# A nanobody against a Flavobacteriales Immunity protein 35 domain

The starting design is a 119-residue nanobody that sits across the strands and a short helix of its target, an Immunity protein 35 domain-containing protein from Flavobacteriales. Every structure and binding change here is computed, and none is confirmed by measurement.

Target sequence: MNLTEKEAIELGLKIMKDISFLFDESDNIIAVYTDKSETKVISNNSWLVGFPYGKEDYGRNVGANLIIDDELKKGIDISFRNGSITLGYDEEKDKYFVAKKFP

Starting nanobody: EVQLVESGGGLVQAGGSLRLSCAASGFTVSEKGIYWYRQAPGKQRVVVASITRVGKIHYSNSVKGRFTISRDNAKNTVYLQMNSLKPEDTAVYYCARFDLWLGFPDFHWGQGTQVTVSS

The two are predicted to dock like this:
Amino acid sequence: MNLTEKEAIELGLKIMKDISFLFDESDNIIAVYTDKSETKVISNNSWLVGFPYGKEDYGRNVGANLIIDDELKKGIDISFRNGSITLGYDEEKDKYFVAKKFP
Amino acid sequence: EVQLVESGGGLVQAGGSLRLSCAASGFTVSEKGIYWYRQAPGKQRVVVASITRVGKIHYSNSVKGRFTISRDNAKNTVYLQMNSLKPEDTAVYYCARFDLWLGFPDFHWGQGTQVTVSS
Repeated sequence: MNLTEKEAIELGLKIMKDISFLFDESDNIIAVYTDKSETKVISNNSWLVGFPYGKEDYGRNVGANLIIDDELKKGIDISFRNGSITLGYDEEKDKYFVAKKFP
Repeated sequence: EVQLVESGGGLVQAGGSLRLSCAASGFTVSEKGIYWYRQAPGKQRVVVASITRVGKIHYSNSVKGRFTISRDNAKNTVYLQMNSLKPEDTAVYYCARFDLWLGFPDFHWGQGTQVTVSS
């Protein structure tokens, strides 16, 4: 682990703020360290940082799943129930932005 | 029914050792990523160690070199060997199975086991 869990959450909060992505700030943010061998959706070992919207499906939390590449220490993309976002990073402004979204 | 039952916690002096067990039922322990978390009084639950389905292991920097995670597939059990214990290791230790629910990360948690390290 190159980022600590705390650092991954702090970077995740910055990213969500930079792109004005709304989530339930009263709920716990979930950060899970995931080895690239566990899934096809990440290229490097990554933090999966979950930002909940509240409990909807059968009493379970739903929300946005932000992928932070642990080797690059950068946000890569966000997936959620009805779409996804590919992140870009502006080095001069130290700001993330929405590079692509689906739909 | 998925269950994870932690055991092996207790009181130990600084510099001592404990071995925690996480007995799994309702699933095969090698089919999922298994995590150890701990929660100190008044603090958030934080990751300590993990073992993947294929046996890759990760540690937090605070325990690397002192703690060892392992898996015994015949007993369907994951272990955490904790050596060179410090007072700051005092916490409730939780075993957890990682899942994704509609792409959102989720855990099935055990009940936890208390570890207390006295100075």

Numbering is sequential along each chain, not by an antibody scheme, and residues belong to the binder unless labelled as the target's.

In CDR1, Y35 rests on target V32 and Y33. CDR2 faces the acidic target residues D35 and E38, while CDR3 spreads over target I30, V32, G50 and the stretch from D57 to N65. Each trial alters the best design so far, called the parent.

## CDR3 and the target's strands

Q: Does the nanobody bind the target better with W101D+F107L?

A: Yes, predicted binding is better, and both edits carry forward. W101 lies against target D57, Y58 and R60, whereas aspartate finds no lasting partner. L107 keeps the phenylalanine's hydrophobic contact with target V32. This trial alone cannot tell which edit helps.

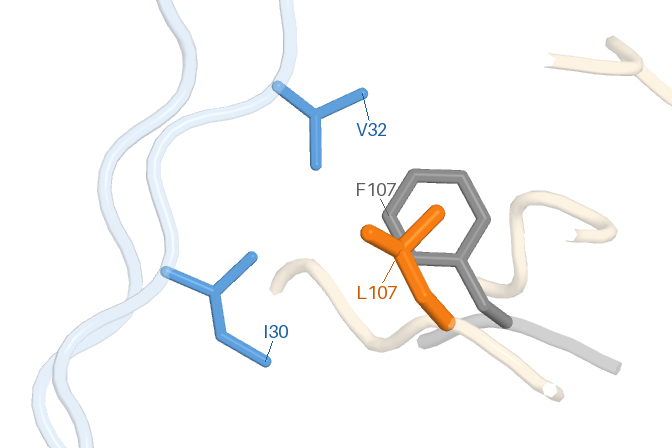
F107L beside target I30 and V32, with the old side chain gray, the new one orange and target residues blue. These views use one predicted model apiece and draw its polar contacts as dashes; the text counts only contacts that most of the models share.

Q: What effect does P105V have on affinity?

A: None is discernible in the prediction, so the parent stays. Valine keeps proline's contacts with target V32, G50 and N65, and trades target L48 and V49 for I30. Its backbone also hydrogen-bonds to target N65. Either compact side chain seems to fit.

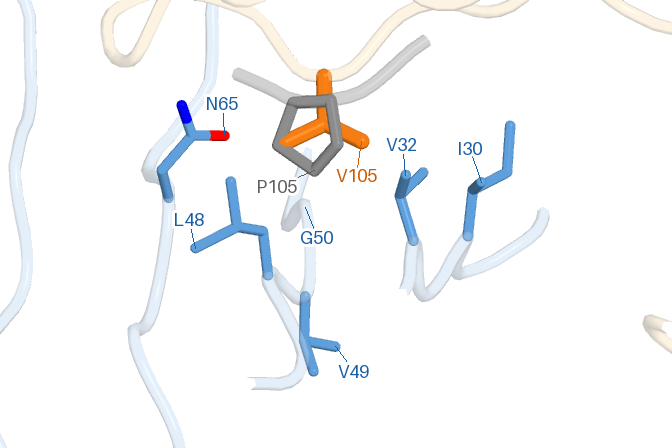
P105V among target I30, V32, L48, V49, G50 and N65.

## Aromatic contacts across the three loops

Q: Does the Y35W variant gain or lose affinity relative to the parent?

A: It loses a great deal of predicted affinity and is dropped. Tyrosine touches target V32 and hydrogen-bonds to the backbone of target Y33, while the variant has no reliable placement. Tryptophan's greater bulk and missing hydroxyl may both matter.

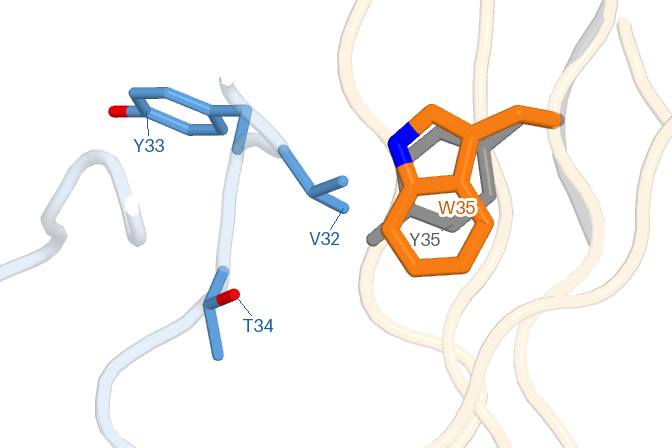
Y35W overlaid on the parent's pose, with target V32, Y33 and T34.

Q: Is binding stronger or weaker with T52H+H58K+F104I?

A: Far weaker, as modelled, and the parent stays. In the parent, T52 touches target D35 and E38, H58 hydrogen-bonds to target D35, and F104 covers target G50 and N61 through G63. The variant's pose is uncertain, and no single edit can be blamed.

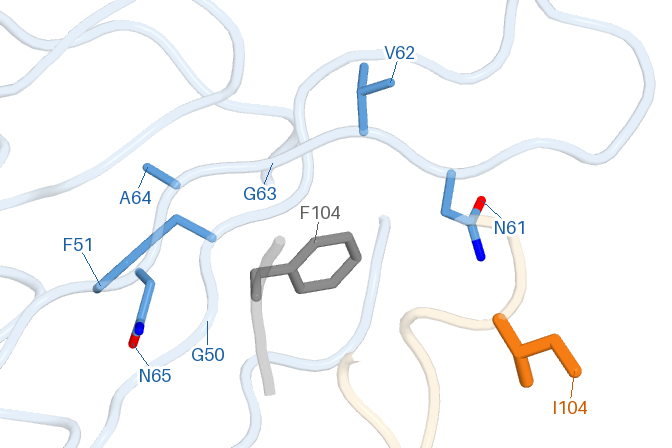
F104I overlaid on the parent's pose, with target G50, F51 and N61 through N65.

Q: How does predicted affinity change with L100Y+L107V?

A: It falls, and neither edit is kept. L100 only grazes target L48 and N65, while L107 rests on target V32. Valine may be too short or tyrosine too large, but there is no dependable structure to decide between them.

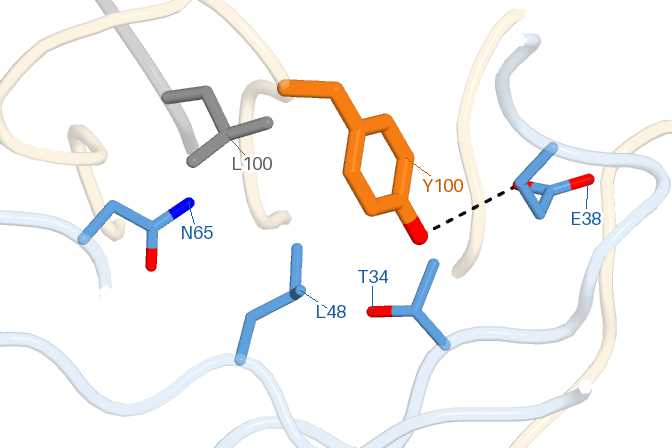
L100Y near target T34, E38, L48 and N65.

Q: Does D101W make the nanobody bind better?

A: Yes, it is predicted to, and this becomes the parent. Where aspartate has no steady contact, the restored tryptophan lies against target D57 and R60, perhaps helped by removing a negative charge near target D57. The design now differs from the start only by F107L, which points to that edit as the source of the first trial's gain.

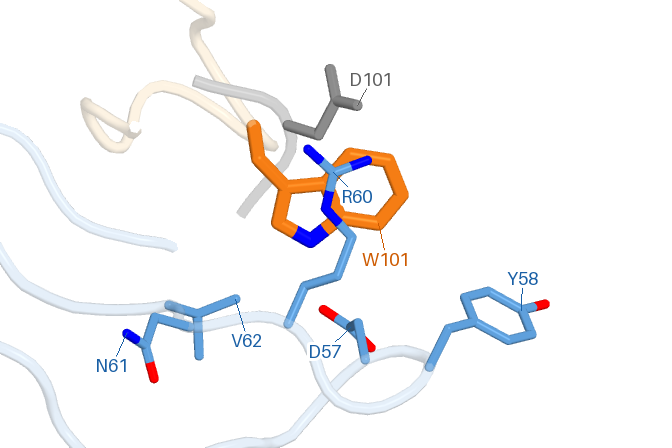
D101W beside target D57, Y58, R60, N61 and V62.

## CDR1, CDR2 and the target's acidic patch

Q: What does G33N+T52A+K56R do to affinity?

A: Computed affinity increases, and all three edits carry forward. N33 leans on target E38, replacing glycine's backbone hydrogen bond to it. A52 gives up threonine's contacts with target S37 and E38 and settles against target D35. R56 keeps lysine's salt bridge to target D35, though it comes near the positive target K36. The gain belongs to the set as a whole.

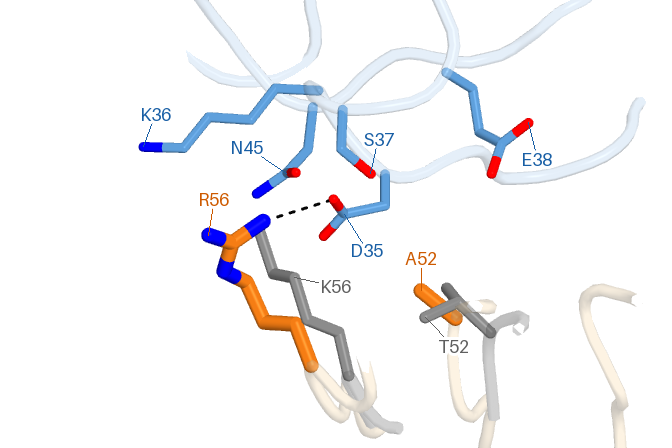
K56R and T52A with target D35, K36, S37, E38 and N45.

Q: Is affinity gained or lost with V54T?

A: It is lost in the prediction, so valine stays. Threonine still touches target S37 and adds a hydrogen bond to it. However, A52 shifts from target D35 to E38, and R56 loses its salt bridge to target D35. A new hydrogen bond may not repay what is disturbed nearby.

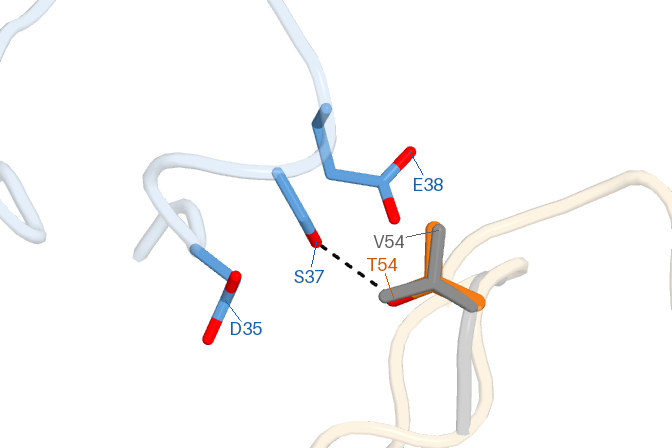
V54T beside target D35, S37 and E38.

Q: Which word fits binding with Y35I+H58Y+Y59L, stronger or weaker?

A: Weaker, by a wide predicted margin, and the edits are discarded. All three parent residues make hydrogen bonds: Y35 to the backbone of target Y33, H58 to target D35, and Y59, backbone to backbone, with target M1. Isoleucine cannot supply the first, but the variant cannot be placed reliably and any of the edits could contribute.

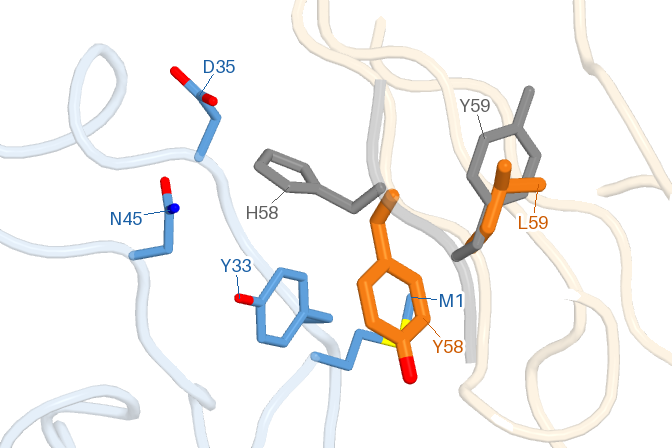
H58Y and Y59L overlaid on the parent's pose, with target M1, Y33, D35 and N45.

## Around target G50 and the short helix

Q: What happens to predicted affinity with P105L?

A: It falls sharply, and proline stays. Proline nestles against target L48, G50 and N65, whereas leucine yields no convincing complex. Since valine is tolerated in an earlier parent, excess size is a likelier cause than loss of the proline ring.

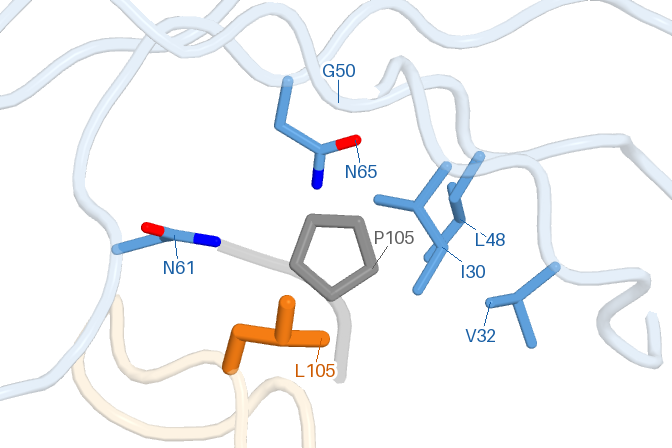
P105L overlaid on the parent's pose, with target I30, V32, L48, G50, N61 and N65.

Q: Does the nanobody bind better with S50D+R53Y?

A: No, it is predicted to bind far worse, and the parent stays. S50 just brushes target M1 and Y33, while R53 forms a salt bridge with target E38. Adding an acid and removing a base probably suits this acidic patch poorly, though the edits are not separated and the new contacts are uncertain.

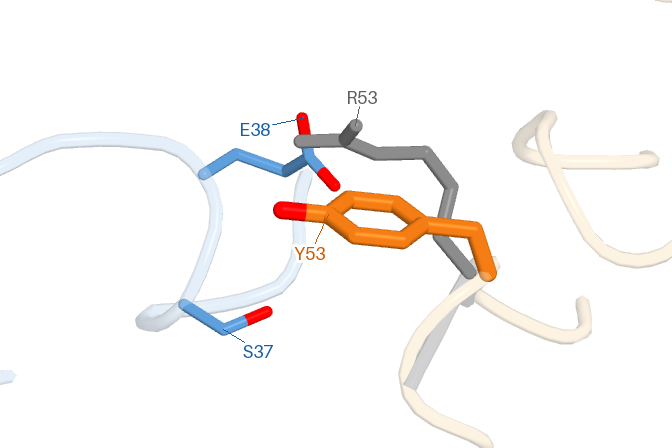
R53Y overlaid on the parent's pose, with target S37 and E38.

Q: How does P105F affect affinity?

A: Modelled affinity decreases greatly, and the edit is dropped. Proline's fit against target L48, G50 and N65 again gives way to an unsettled pose. Together with the leucine result, this suggests there is little spare room here.

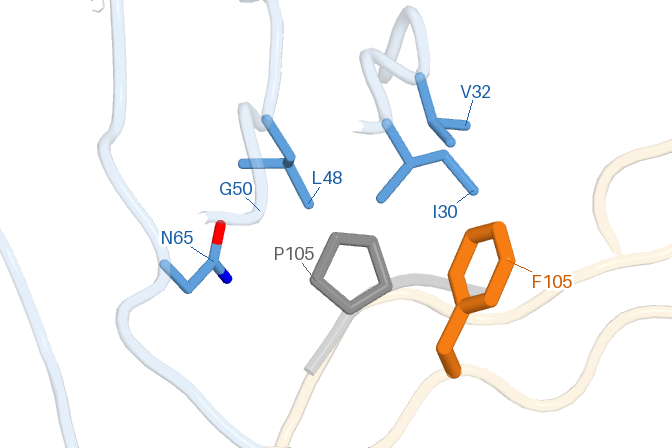
P105F overlaid on the parent's pose, with target I30, V32, L48, G50 and N65.

Q: Does the R53K variant gain or lose affinity?

A: Neither: predicted affinity is conserved, and the parent keeps arginine. Both side chains form a salt bridge with target E38, so a positive charge on a long arm appears to be enough.

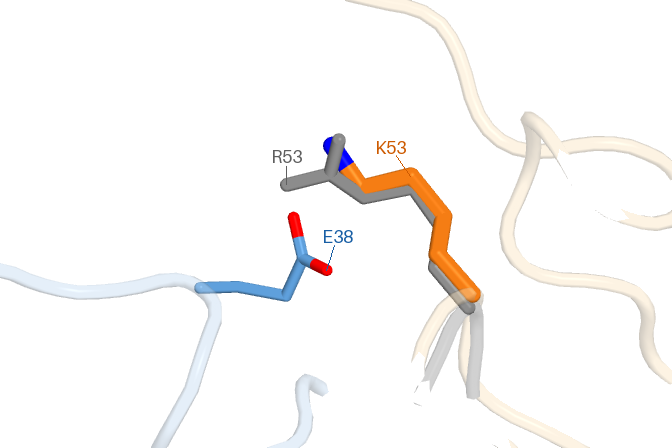
R53K beside target E38.

Q: Does R56Q make binding stronger or weaker?

A: Much weaker in the prediction, so arginine stays. R56 lies against target D35 and pairs with its charge, which neutral glutamine cannot do. The variant has no trustworthy pose, but the salt bridge seems to outweigh any repulsion from target K36.

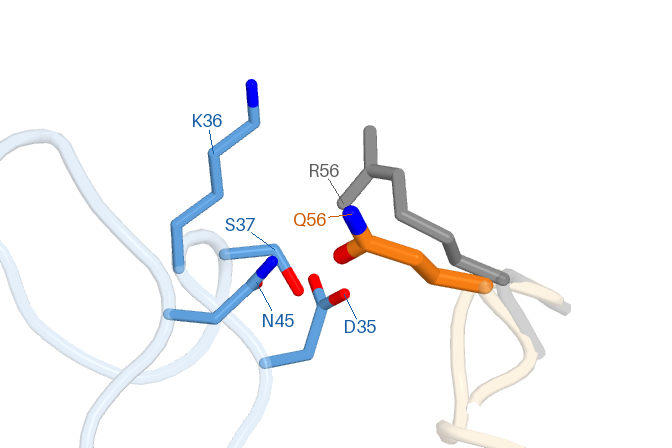
R56Q overlaid on the parent's pose, with target D35, K36, S37 and N45.

## CDR3 along target R60 to N65

Q: How does predicted affinity respond to D106R?

A: It holds steady, and the parent is unchanged. Aspartate only skims target I30 and R60, and arginine only target I30. The starting design's salt bridge from D106 to target R60 is already absent in this parent, which may explain why reversing the charge matters so little.

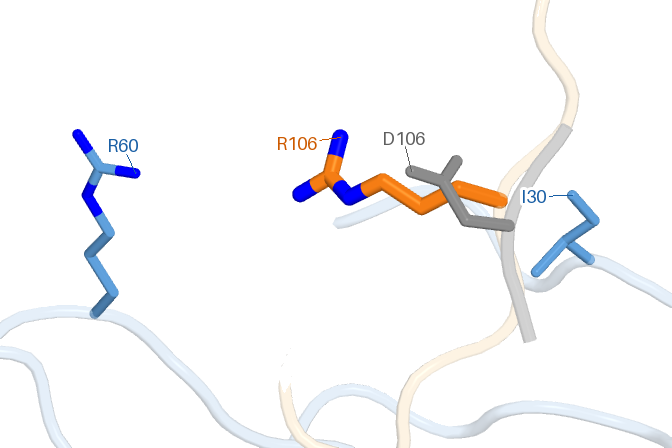
D106R near target I30 and R60.

Q: Does the nanobody bind the target better with F104R?

A: Yes, modelled binding improves, and the edit is kept. Arginine retains phenylalanine's contacts with target P52 and G63, gives up those with target I30, G50, F51 and V62, and hydrogen-bonds to the backbone of target N61. L102 also gains a backbone-to-backbone hydrogen bond with target G63. The benefit plausibly comes from satisfying exposed backbone groups, as R104 makes no salt bridge.

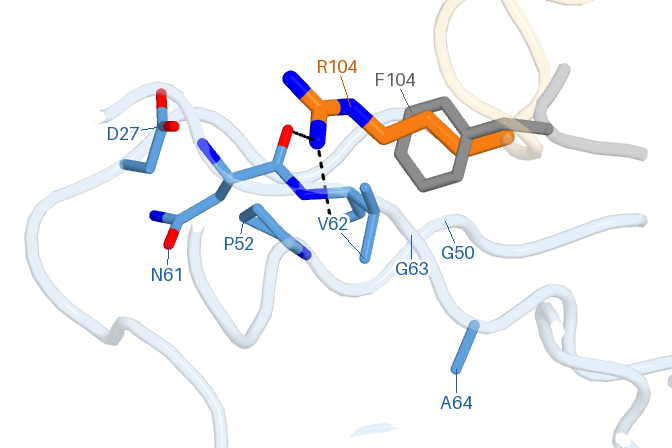
F104R with target D27, G50, P52 and N61 through A64.

## The whole interface

The best design is the start plus G33N+T52A+K56R+F104R+F107L. It is predicted to bind far better than the start, and its interface is modelled with confidence.

Final nanobody: EVQLVESGGGLVQAGGSLRLSCAASGFTVSEKNIYWYRQAPGKQRVVVASIARVGRIHYSNSVKGRFTISRDNAKNTVYLQMNSLKPEDTAVYYCARFDLWLGRPDLHWGQGTQVTVSS

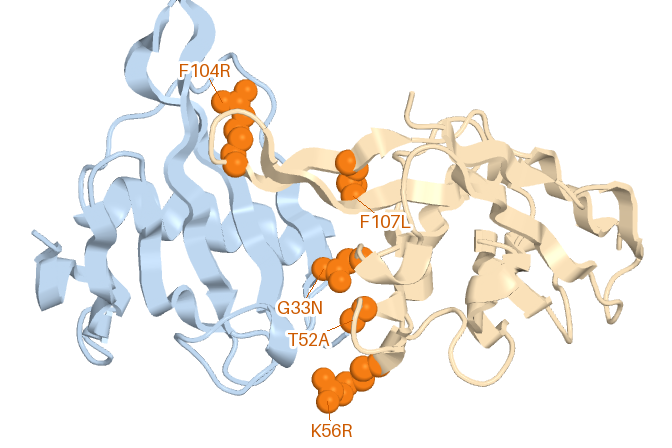
The final complex, with the target pale blue, the binder pale orange and side chains that differ from the start as orange spheres.

At the acidic patch, the predictions favor positive side chains: arginine at binder position 56 for target D35, and arginine or lysine at 53 for target E38. They also favor keeping Y35, which hydrogen-bonds to the backbone of target Y33. H58 adds a hydrogen bond to target D35, though it is never tested alone.

On the strands, they favor leucine at 107 against target V32, compact proline or valine at 105, and arginine at 104 to reach the target's backbone. Tryptophan is preferred to aspartate at 101, although its contacts do not persist in the final model, and 106 accepts either charge.

The changes to avoid, as predicted, are bulky side chains at 105, tryptophan at 35, threonine at 54 and loss of the positive charge at 56.